# Editing an antibody Fv against a Variovorax ferredoxin domain

The target is a (2Fe-2S) ferredoxin domain-containing protein from an unclassified Variovorax, possibly one domain of it: MPASSPNPRIPNADALQTFKPRFAGLVAVCGDCQKRSSGPSKLKARDVQKELKRGLVRAPIRVRTVRCGCLGLCPKKAIAVGISAAGQPMLCAEVHNADEAAALPATVVAAWQP

The starting Fv, numbered sequentially along each chain, is: VH: QVQLVQSGAEVKKPGSSVKVSCKASGGSLSNYIISWVRQAPGQGLEWMGWISADEDMSNYAQKFQGRVIITADESSNTAYMELNSLKSEDTAVYYCAKELGLYDSSGYETGMNGLDIWGQGTMVTVSS VL: DIVLTQTPLSLPVSLGDQASISCRSSQSLLFSNGNSFLHWYLQKPGQSPKLLIYKASNRYSGVPDRFSGSGSGTDFTLKISRVEAEDLGVYFCSQDTFLHPITFGAGTKLELK

The predicted pose of the binder on its target:
């Protein structure tokens, strides 16, 4: 039964429609790092995400900060964070504590190029 | 045309709380970052905090941390600022204002462009 | 917090005069993209502030071209080439570098002599 039909409002049923969102980047906080035996014992991905949202919601490049699965980095005693923004190099960070989470927005924006 | 309309003037006693509303029209509140700014009589402007409704995130100036709560209700298209434990020095006009959104050459929205649309202000008087 | 120092605090003028208002920041507002995040507002008596100039030199929509902003980094100037009666009021500079709280200068009252 489930022939997966595209959205009926798309004129060509075989063509996936895409659109440009208002944000120009994604910040992905690994939710799996805290589940590993080598991961952090106190630091939680939700708290890292909260600090990044607070610091980046008004950043010069608009980004969305989300939780994700494994990024393949799996750092010791840290939460992995991937940062991608339009026109900018991909960055990663390994966040070990709340102070590093709070400082990461400034580091990210300082690395962004014109 | 976006407009921000605030609730009316209030007279309060020391130790009480005030909650000022800021209703957006001509646009969706979820598209804006709303700042709250106050102005004591004859004085300059003092930023209190901001809210982003679609990110469900707010941030407060350190001076007001613990006394101010800034919220938004998307269903009524209204932002709120509540200031607790009022003192006579909290007598001021309270403004809401939205951040100017501009687009870069790639069509992405940018911030840090100032506050372009302001509410009319709400006078809050704190006196015994 | 970033401190903005405006001078003068009071600026008496005659209509038709050129007016110049200074704003100095305690630290640089210049970003790597060449923008300085310094904005200018006018508050007329009994009204809300209105945005005039954003990012040092850009006129907001509907602002007459007799208003111009200049400067970069720490030193900024707002000029009015020919003051009109509707220009009277208090001018504020403001900064928003996103990593710091928004702050305002103390204001410059533009008033008739």
């Amino acid at each position: 039964m489930p022939a997966s039909s595209p959205n009926p409002r798309i004129p060509n049923a075989d063509a996936l429609q895409t659109f440009k969102p208002r944000f120009a980047g994604l910040v992905a906080v690994c939710g799996d790092c805290q589940k590993r035996s080598s991961g952090p014992s106190k630091l939680k991905a939700r708290d890292v995400q909260k600090e990044l949202k607070r610091g980046l919601v008004r950043a010069p490049i608009r980004v969305r900060t989300v939780r994700c699965g494994c990024l393949g980095l799996c750092p010791k005693k840290a939460i992995a964070v991937g940062i991608s923004a339009a026109g900018q190099p991909m960055l990663c960070a390994e966040v070990h504590n709340a102070d590093e989470a709070a400082a990461l927005p400034a580091t990210v924006v300082a690395a962004w190029q014109p | 045309q976006v407009q921000l309309v605030q609730s009316g003037a209030e007279v309060k006693k020391p130790g009480s709380s005030v909650k000022v509303s800021c209703k957006a029209s001509g646009g969706s509140l979820s598209n804006y970052i709303i700042s709250w700014v106050r102005q004591a009589p004859g004085q300059g402007l003092e930023w209190m905090g901001w809210i982003s409704a679609d990110e469900d995130m707010s941030n407060y100036a350190q001076k007001f941390q613990g006394r101010v709560i800034i919220t938004a209700d998307e269903s009524s298209n209204t932002a709120y600022m509540e200031l607790n434990s009022l003192k006579s020095e909290d007598t001021a006009v309270y403004y809401c204002a939205k951040e100017l959104g501009l687009y870069d050459s790639s069509g992405y929205e940018t911030g840090m462009n100032g506050l372009d649309i302001w509410g009319q202000g709400t006078m809050v008087t704190v006196s015994s | 917090d970033i401190v903005l120092t405006q001078t003068p605090l009071s600026l008496p003028v005659s209509l038709g005069d050129q007016a110049s208002i200074s704003c100095r920041s305690s630290q640089s507002l210049l970003f790597s993209n060449g923008n300085s995040f310094l904005h200018w507002y006018l508050q007329k008596p009994g009204q809300s502030p209105k945005l005039l100039i954003y990012k040092a030199s850009n006129r907001y929509s509907g602002v007459p071209d007799r208003f111009s902003g200049s400067g970069s980094g720490t030193d900024f100037t707002l000029k009015i080439s020919r003051v009109e009666a509707e220009d009277l009021g208090v001018y504020f500079c403001s900064q928003d570098t996103f990593l710091h709280p928004i702050t305002f200068g103390a204001g410059t009252k533009l008033e008739l002599k």

All structures and binding outcomes here are computed, and none comes from an experiment.

## CDR-H2 and the target's basic residues

Round 1 makes VH E55Y, replacing a CDR-H2 glutamate that forms salt bridges with target K53 and R64 and lies against V57. The variant ranks far lower and yields no reliable pose. Tyrosine is bulkier and uncharged, so it probably cannot stand in for an acid between these basic side chains.

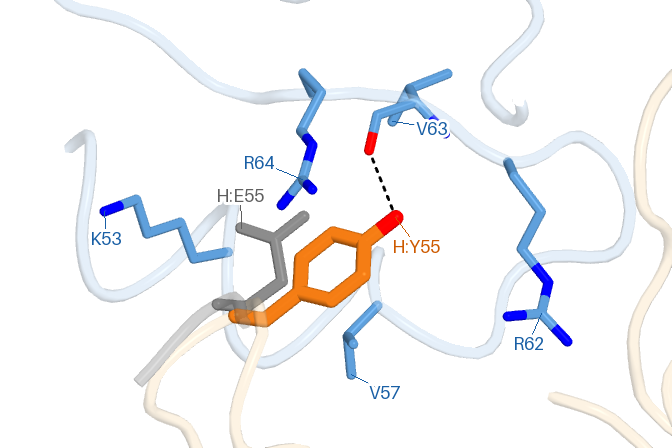
VH E55Y is shown near target K53, V57 and R64, with the old side chain gray, the new one orange and the target's residues blue. Dashes in these pictures mark polar contacts in a single prediction; the description keeps to bonds found in a majority of the models.

Round 2 combines VH N31E, D54K and E55Q. VH N31 hydrogen-bonds to target R22 through its backbone, VH D54 pairs with target R64, and VH E55 pairs with target K53 and R64. The edits are predicted to diminish binding sharply. No trustworthy pose emerges, but removing both acids and placing a lysine near target R64 plausibly turns attraction into repulsion.

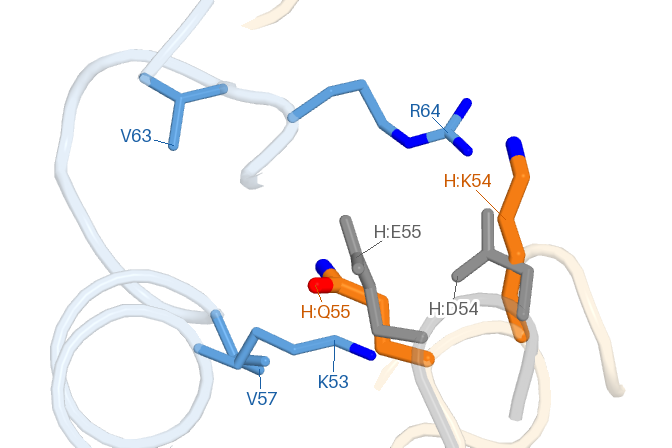
VH E55Q and D54K are shown with target K53, V57, V63 and R64.

## CDR-H3 and the light-chain loops

Round 3 makes VH M57Q, VH Y108W and VL N33L. VH M57 rests on target K50, K53 and R54, VH Y108 on target K20, F23, A24 and A86, and VL N33 only grazes target P114. The ranking hardly moves, and the starting design remains the running best. VH Q57 loses target K50 and VH W108 keeps only target A86, while VL L33 reaches target P60, I61 and W112. Gains and losses may cancel.

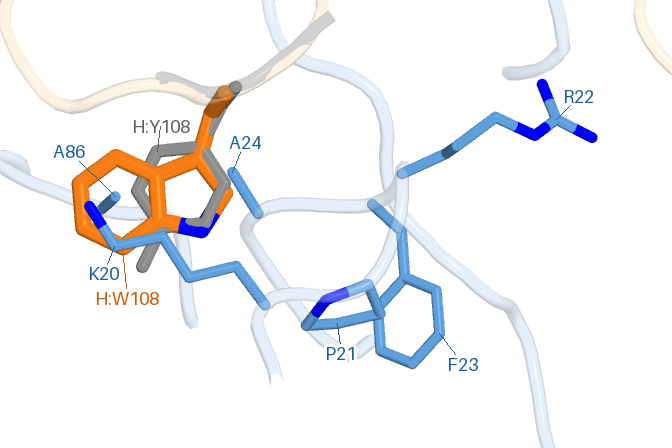
VH Y108W is shown with target K20, F23, A24 and A86.

Round 4 makes VL F31V, F98H and H100Q. VL F31 contacts target P60 and V109, VL F98 covers target G55, R58, A59, P60 and V109, and VL H100 has no lasting contact. The modelled interface improves, and all three edits enter the running best. VL H98 hydrogen-bonds to the backbone of target G55 and lies against A59, P105 and V109, whereas VL V31 and Q100 make no steady contact. A ring that also hydrogen-bonds may suit this site, although the histidine edit is not tested alone.

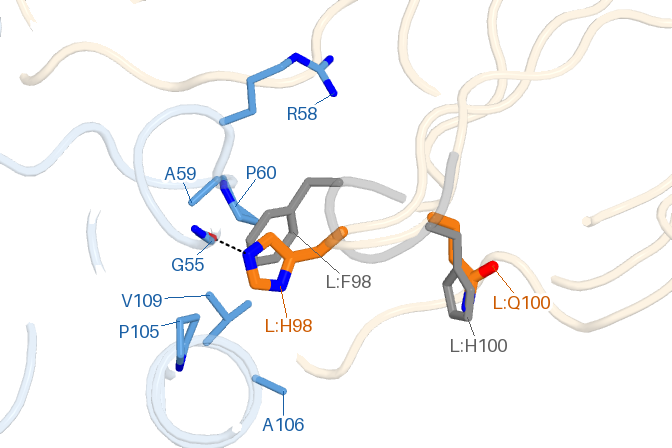
VL F98H and H100Q are shown with target G55, A59, P60, P105 and V109.

Round 5 makes VH Y108F, where the CDR-H3 tyrosine now touches target K20, A24 and A86. The edit is predicted to be harmless but brings no gain, and it is not kept. Phenylalanine stays against target A24 and A86, suggesting that the hydroxyl is dispensable.

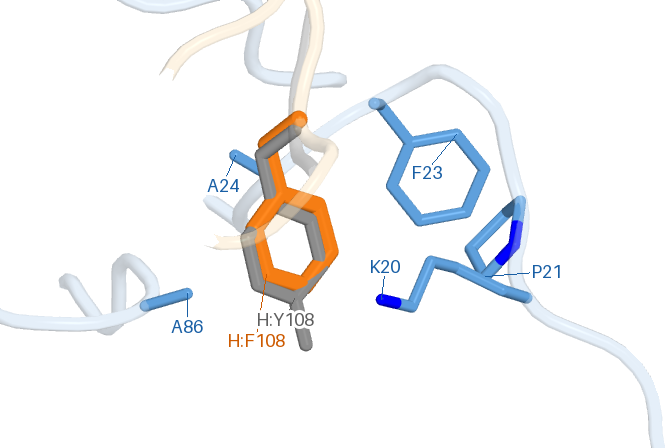
VH Y108F is shown with target K20, A24 and A86.

Round 6 makes VL F37Y, at a CDR-L1 ring that rests on target P60. This variant is expected to be a stronger binder and becomes the running best. Tyrosine still rests on the proline and gains no new target contact, so the contacts do not explain the improvement.

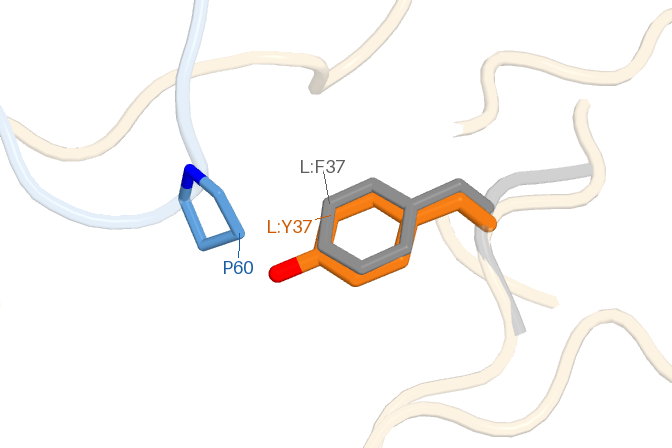
VL F37Y is shown with target P60.

## Around the target's V57–R62 loop

Round 7 makes VH W50Y, E99D and G111Y. VH W50 lies against target V57 and R58, VH E99 both packs and forms a salt bridge with target R58, and VH G111 shares a backbone hydrogen bond with target P60. The variant ranks lower. VH Y50 keeps the same partners, VH D99 retains only the salt bridge, and VH Y111 trades the backbone bond for contact with target R62. The shorter acid or the loss of glycine may loosen the fit against this loop.

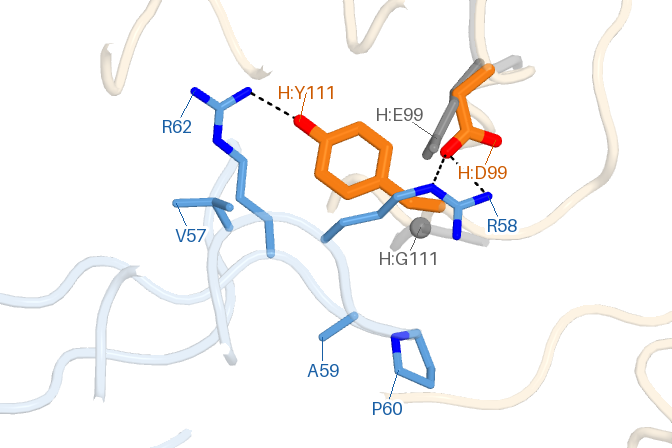
VH G111Y and E99D are shown with target R58, P60 and R62.

Round 8 makes VH M112L, replacing a methionine that spans target R58, A59 and P60. Predicted binding is about the same, so the running best stands. Leucine covers the same residues and appears to be an equivalent hydrophobic filler. VH G111 gains a backbone bond to target A59, while VH E55 loses its salt bridge to target K53.

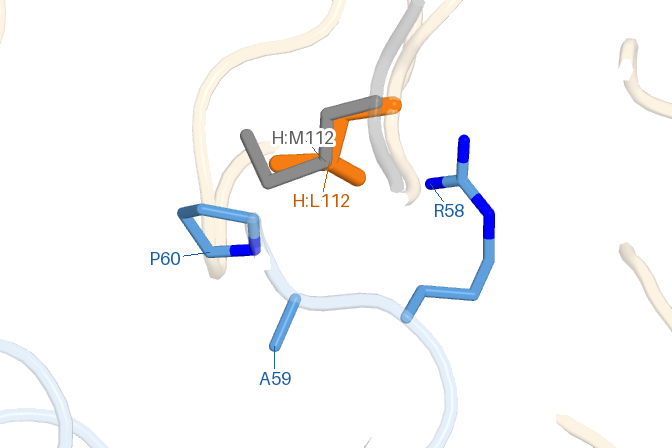
VH M112L is shown with target R58, A59 and P60.

## CDR-H3 with CDR-L1 and CDR-L3

Round 9 joins VH Y108F and M112L with VL V31L. VH Y108 touches target F23, A24 and A86, VH M112 spans target R58 to P60, and VL V31 has no steady partner. The variant ranks level with the running best and is set aside. VH F108 adds target K20, VH L112 keeps its partners and VL L31 reaches target P60. VH N31 loses contact with target R22, which may offset these gains.

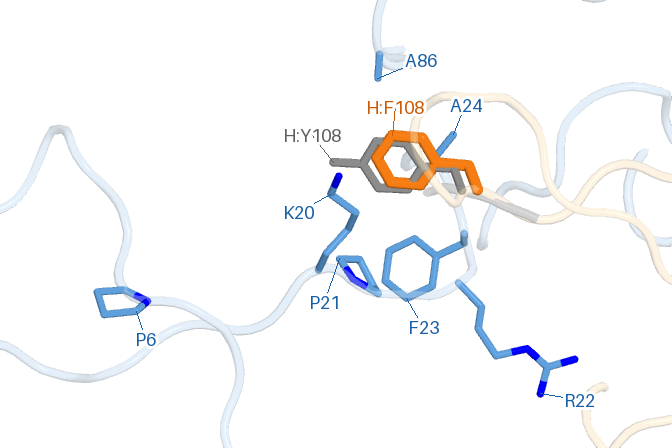
VH Y108F is shown with target K20, F23, A24 and A86.

Round 10 pairs the same VH edits, Y108F and M112L, with VL I102L, whose isoleucine only brushes target R58. The modelled interface neither improves nor deteriorates, and nothing is carried forward. The two VH residues sit as in round 9, and VL L102 makes no steady contact. Such a conservative edit at the margin probably matters little.

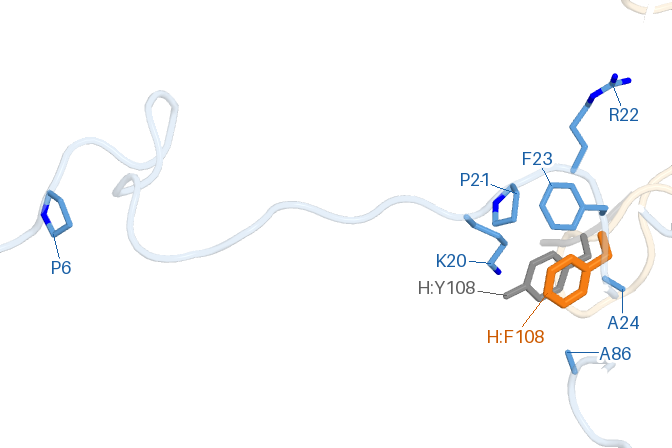
VH Y108F is shown beside target K20, R22, F23, A24 and A86.

## The target's helices and neighbouring loops

Round 11 makes VH D54S, VH Y103Q and VL H98N. VH D54 forms salt bridges with target R62 and R64, and VH Y103 has no stable contact. VL H98 hydrogen-bonds to target G55 and packs against A59, P105 and V109. Together the edits are predicted to be very harmful. VH S54 scarcely reaches the arginines, VH Q103 remains without a partner, and VL N98 keeps the hydrogen bond but loses the packing. Both the lost charge and the lost ring are plausible causes.

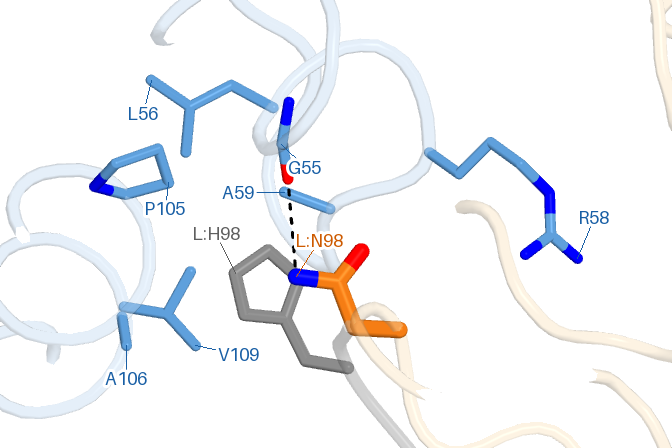
VL H98N is shown with target G55, A59, P105 and V109.

Round 12 makes VH S30T, VH T110M and VL I102E, at positions that lightly touch target R22, P60 and R58, respectively. The variant ranks far lower, with no dependable pose. Such faint contacts do not explain the drop. One possibility is that a charge at VL 102 or added bulk at VH 110 disturbs the binder's own loops.

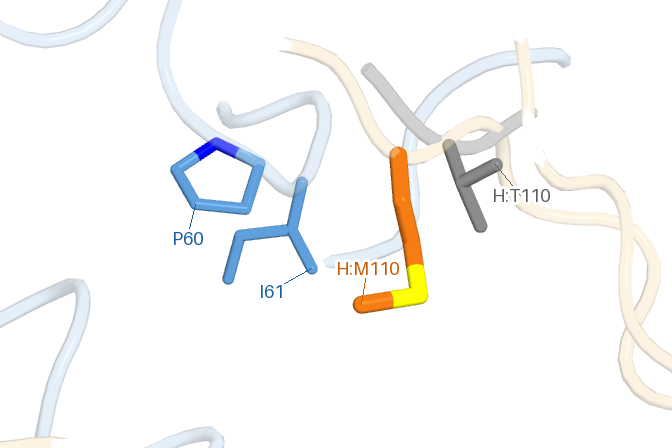
VH T110M is shown with target P60 and I61.

Round 13 makes VH I33L, VH M112D and VL S32R. VH I33 contacts target V57 and R58, VH M112 covers target R58 to P60, and VL S32 hydrogen-bonds to the backbone of target W112. A much weaker binder is expected, and the complex cannot be modelled with confidence. Since leucine is tolerated at VH 112, an aspartate against the nonpolar target A59 and P60 is a reasonable suspect, though the other edits may contribute.

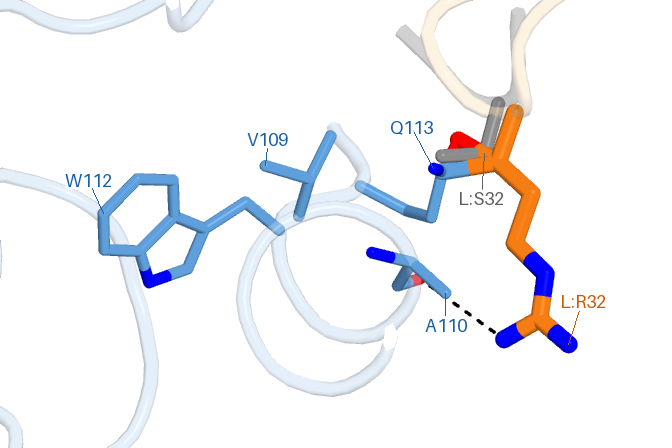
VL S32R is shown with target V109, A110, W112 and Q113.

Round 14 makes VH M57E, E99G and M112L. VH M57 lies along target K53, R54 and V57, VH E99 pairs with target R58, and VH M112 covers target R58 to P60. The modelled interface deteriorates severely, leaving no reliable pose. VH M112L is harmless alone, which points to the lost salt bridge, the new charge at VH 57, or both.

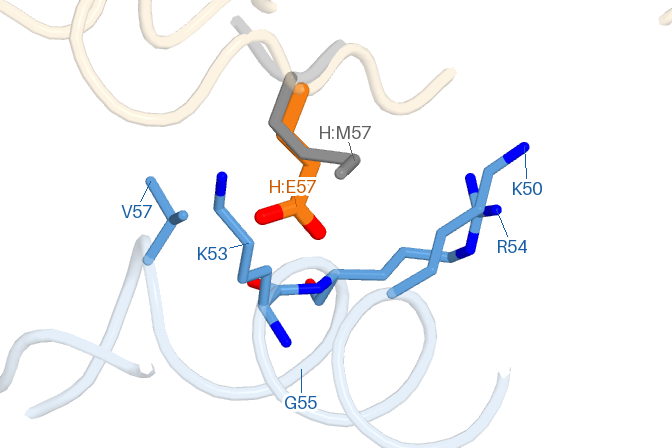
VH M57E is shown with target K53, R54 and V57, with the variant laid onto the earlier design's pose.

Round 15 combines VH M57E and M112L with VH N31D, whose asparagine hydrogen-bonds to and packs against target R22. This variant also ranks far lower and has no credible pose, even with VH E99 intact. The shared VH M57E is a suspect, since methionine there touches nonpolar target V57 as well as basic residues, but VH N31D is not ruled out. Nearby positive charge seems no guarantee that an acid will fit.

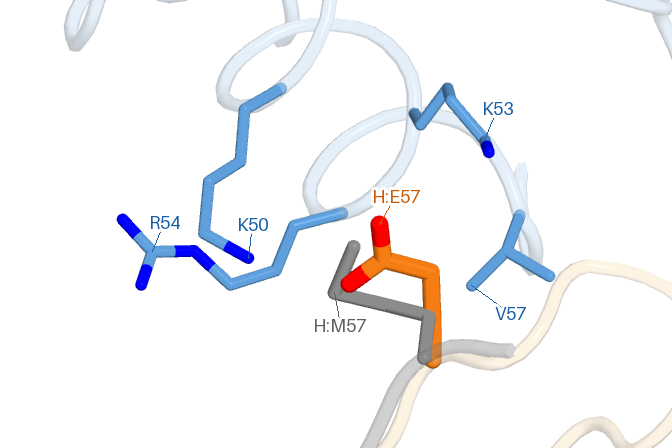
VH M57E is shown with target K50, K53, R54 and V57.

## CDR-H3 near target K20 and A86

Round 16 makes VH S106L, Y108F and M112L. VH S106 hydrogen-bonds to target K20 through its backbone, VH Y108 touches target F23, A24 and A86, and VH M112 covers target R58 to P60. The edits are predicted to boost binding, and all three are kept. VH L106 retains the backbone bond and adds packing against target A86, VH F108 extends to target K20 and P21, and VH L112 keeps its partners. The other two edits bring no gain in rounds 5 and 8 to 10, so the added nonpolar contact from VH S106L is the likeliest cause, although that edit is never tried alone.

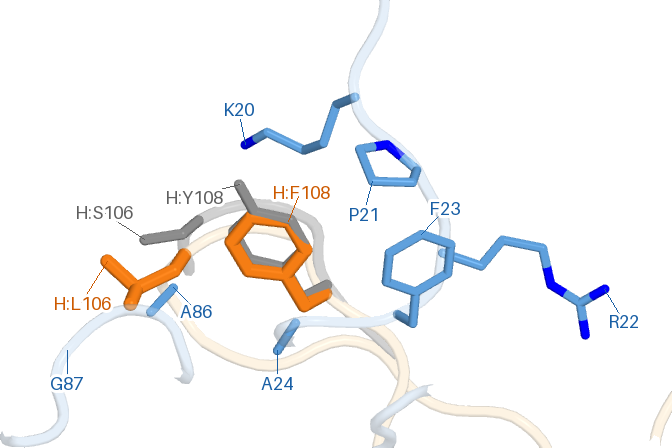
VH Y108F and S106L are shown with target K20, P21, F23, A24 and A86.

## The assembled interface

The round 16 design is the best overall, ranking far higher than the start with a confidently predicted interface. It carries VL F31V, F37Y, F98H and H100Q, and VH S106L, Y108F and M112L.

Its sequence is: VH: QVQLVQSGAEVKKPGSSVKVSCKASGGSLSNYIISWVRQAPGQGLEWMGWISADEDMSNYAQKFQGRVIITADESSNTAYMELNSLKSEDTAVYYCAKELGLYDSLGFETGLNGLDIWGQGTMVTVSS VL: DIVLTQTPLSLPVSLGDQASISCRSSQSLLVSNGNSYLHWYLQKPGQSPKLLIYKASNRYSGVPDRFSGSGSGTDFTLKISRVEAEDLGVYFCSQDTHLQPITFGAGTKLELK

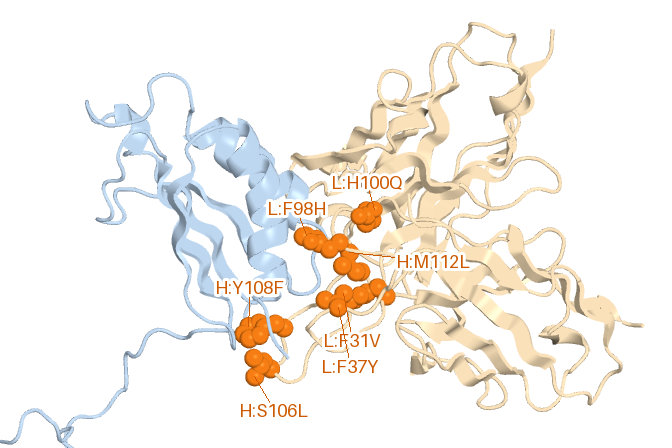
The whole final complex is shown with the target pale blue, the binder pale orange and the side chains that differ from the start as orange spheres.

The predictions favor keeping acids where they already meet the target's basic residues: VH D54 and E55 at target R64 and K53, VH E99 and VL D96 at target R58, and VH E109 at target R22 and R62. They also favor close packing along target V57 to P60, from VH I33, W50 and M57, methionine or leucine at VH 112, and tyrosine at VL 37. The best design keeps VH G111 for backbone bonds to that loop. It places a hydrogen-bonding ring, VL H98, between target G55 and the P105–V109 helix, and nonpolar VH L106 and F108 against the patch around target A86.

The clearest edit to avoid is replacing the acid at VH 55 with tyrosine. Judging from combined edits, and so with less certainty, the predictions also disfavor removing the acids at VH 54 or 99, losing the ring at VL 98 or the glycine at VH 111, and putting acids at the packing positions VH 57 and 112.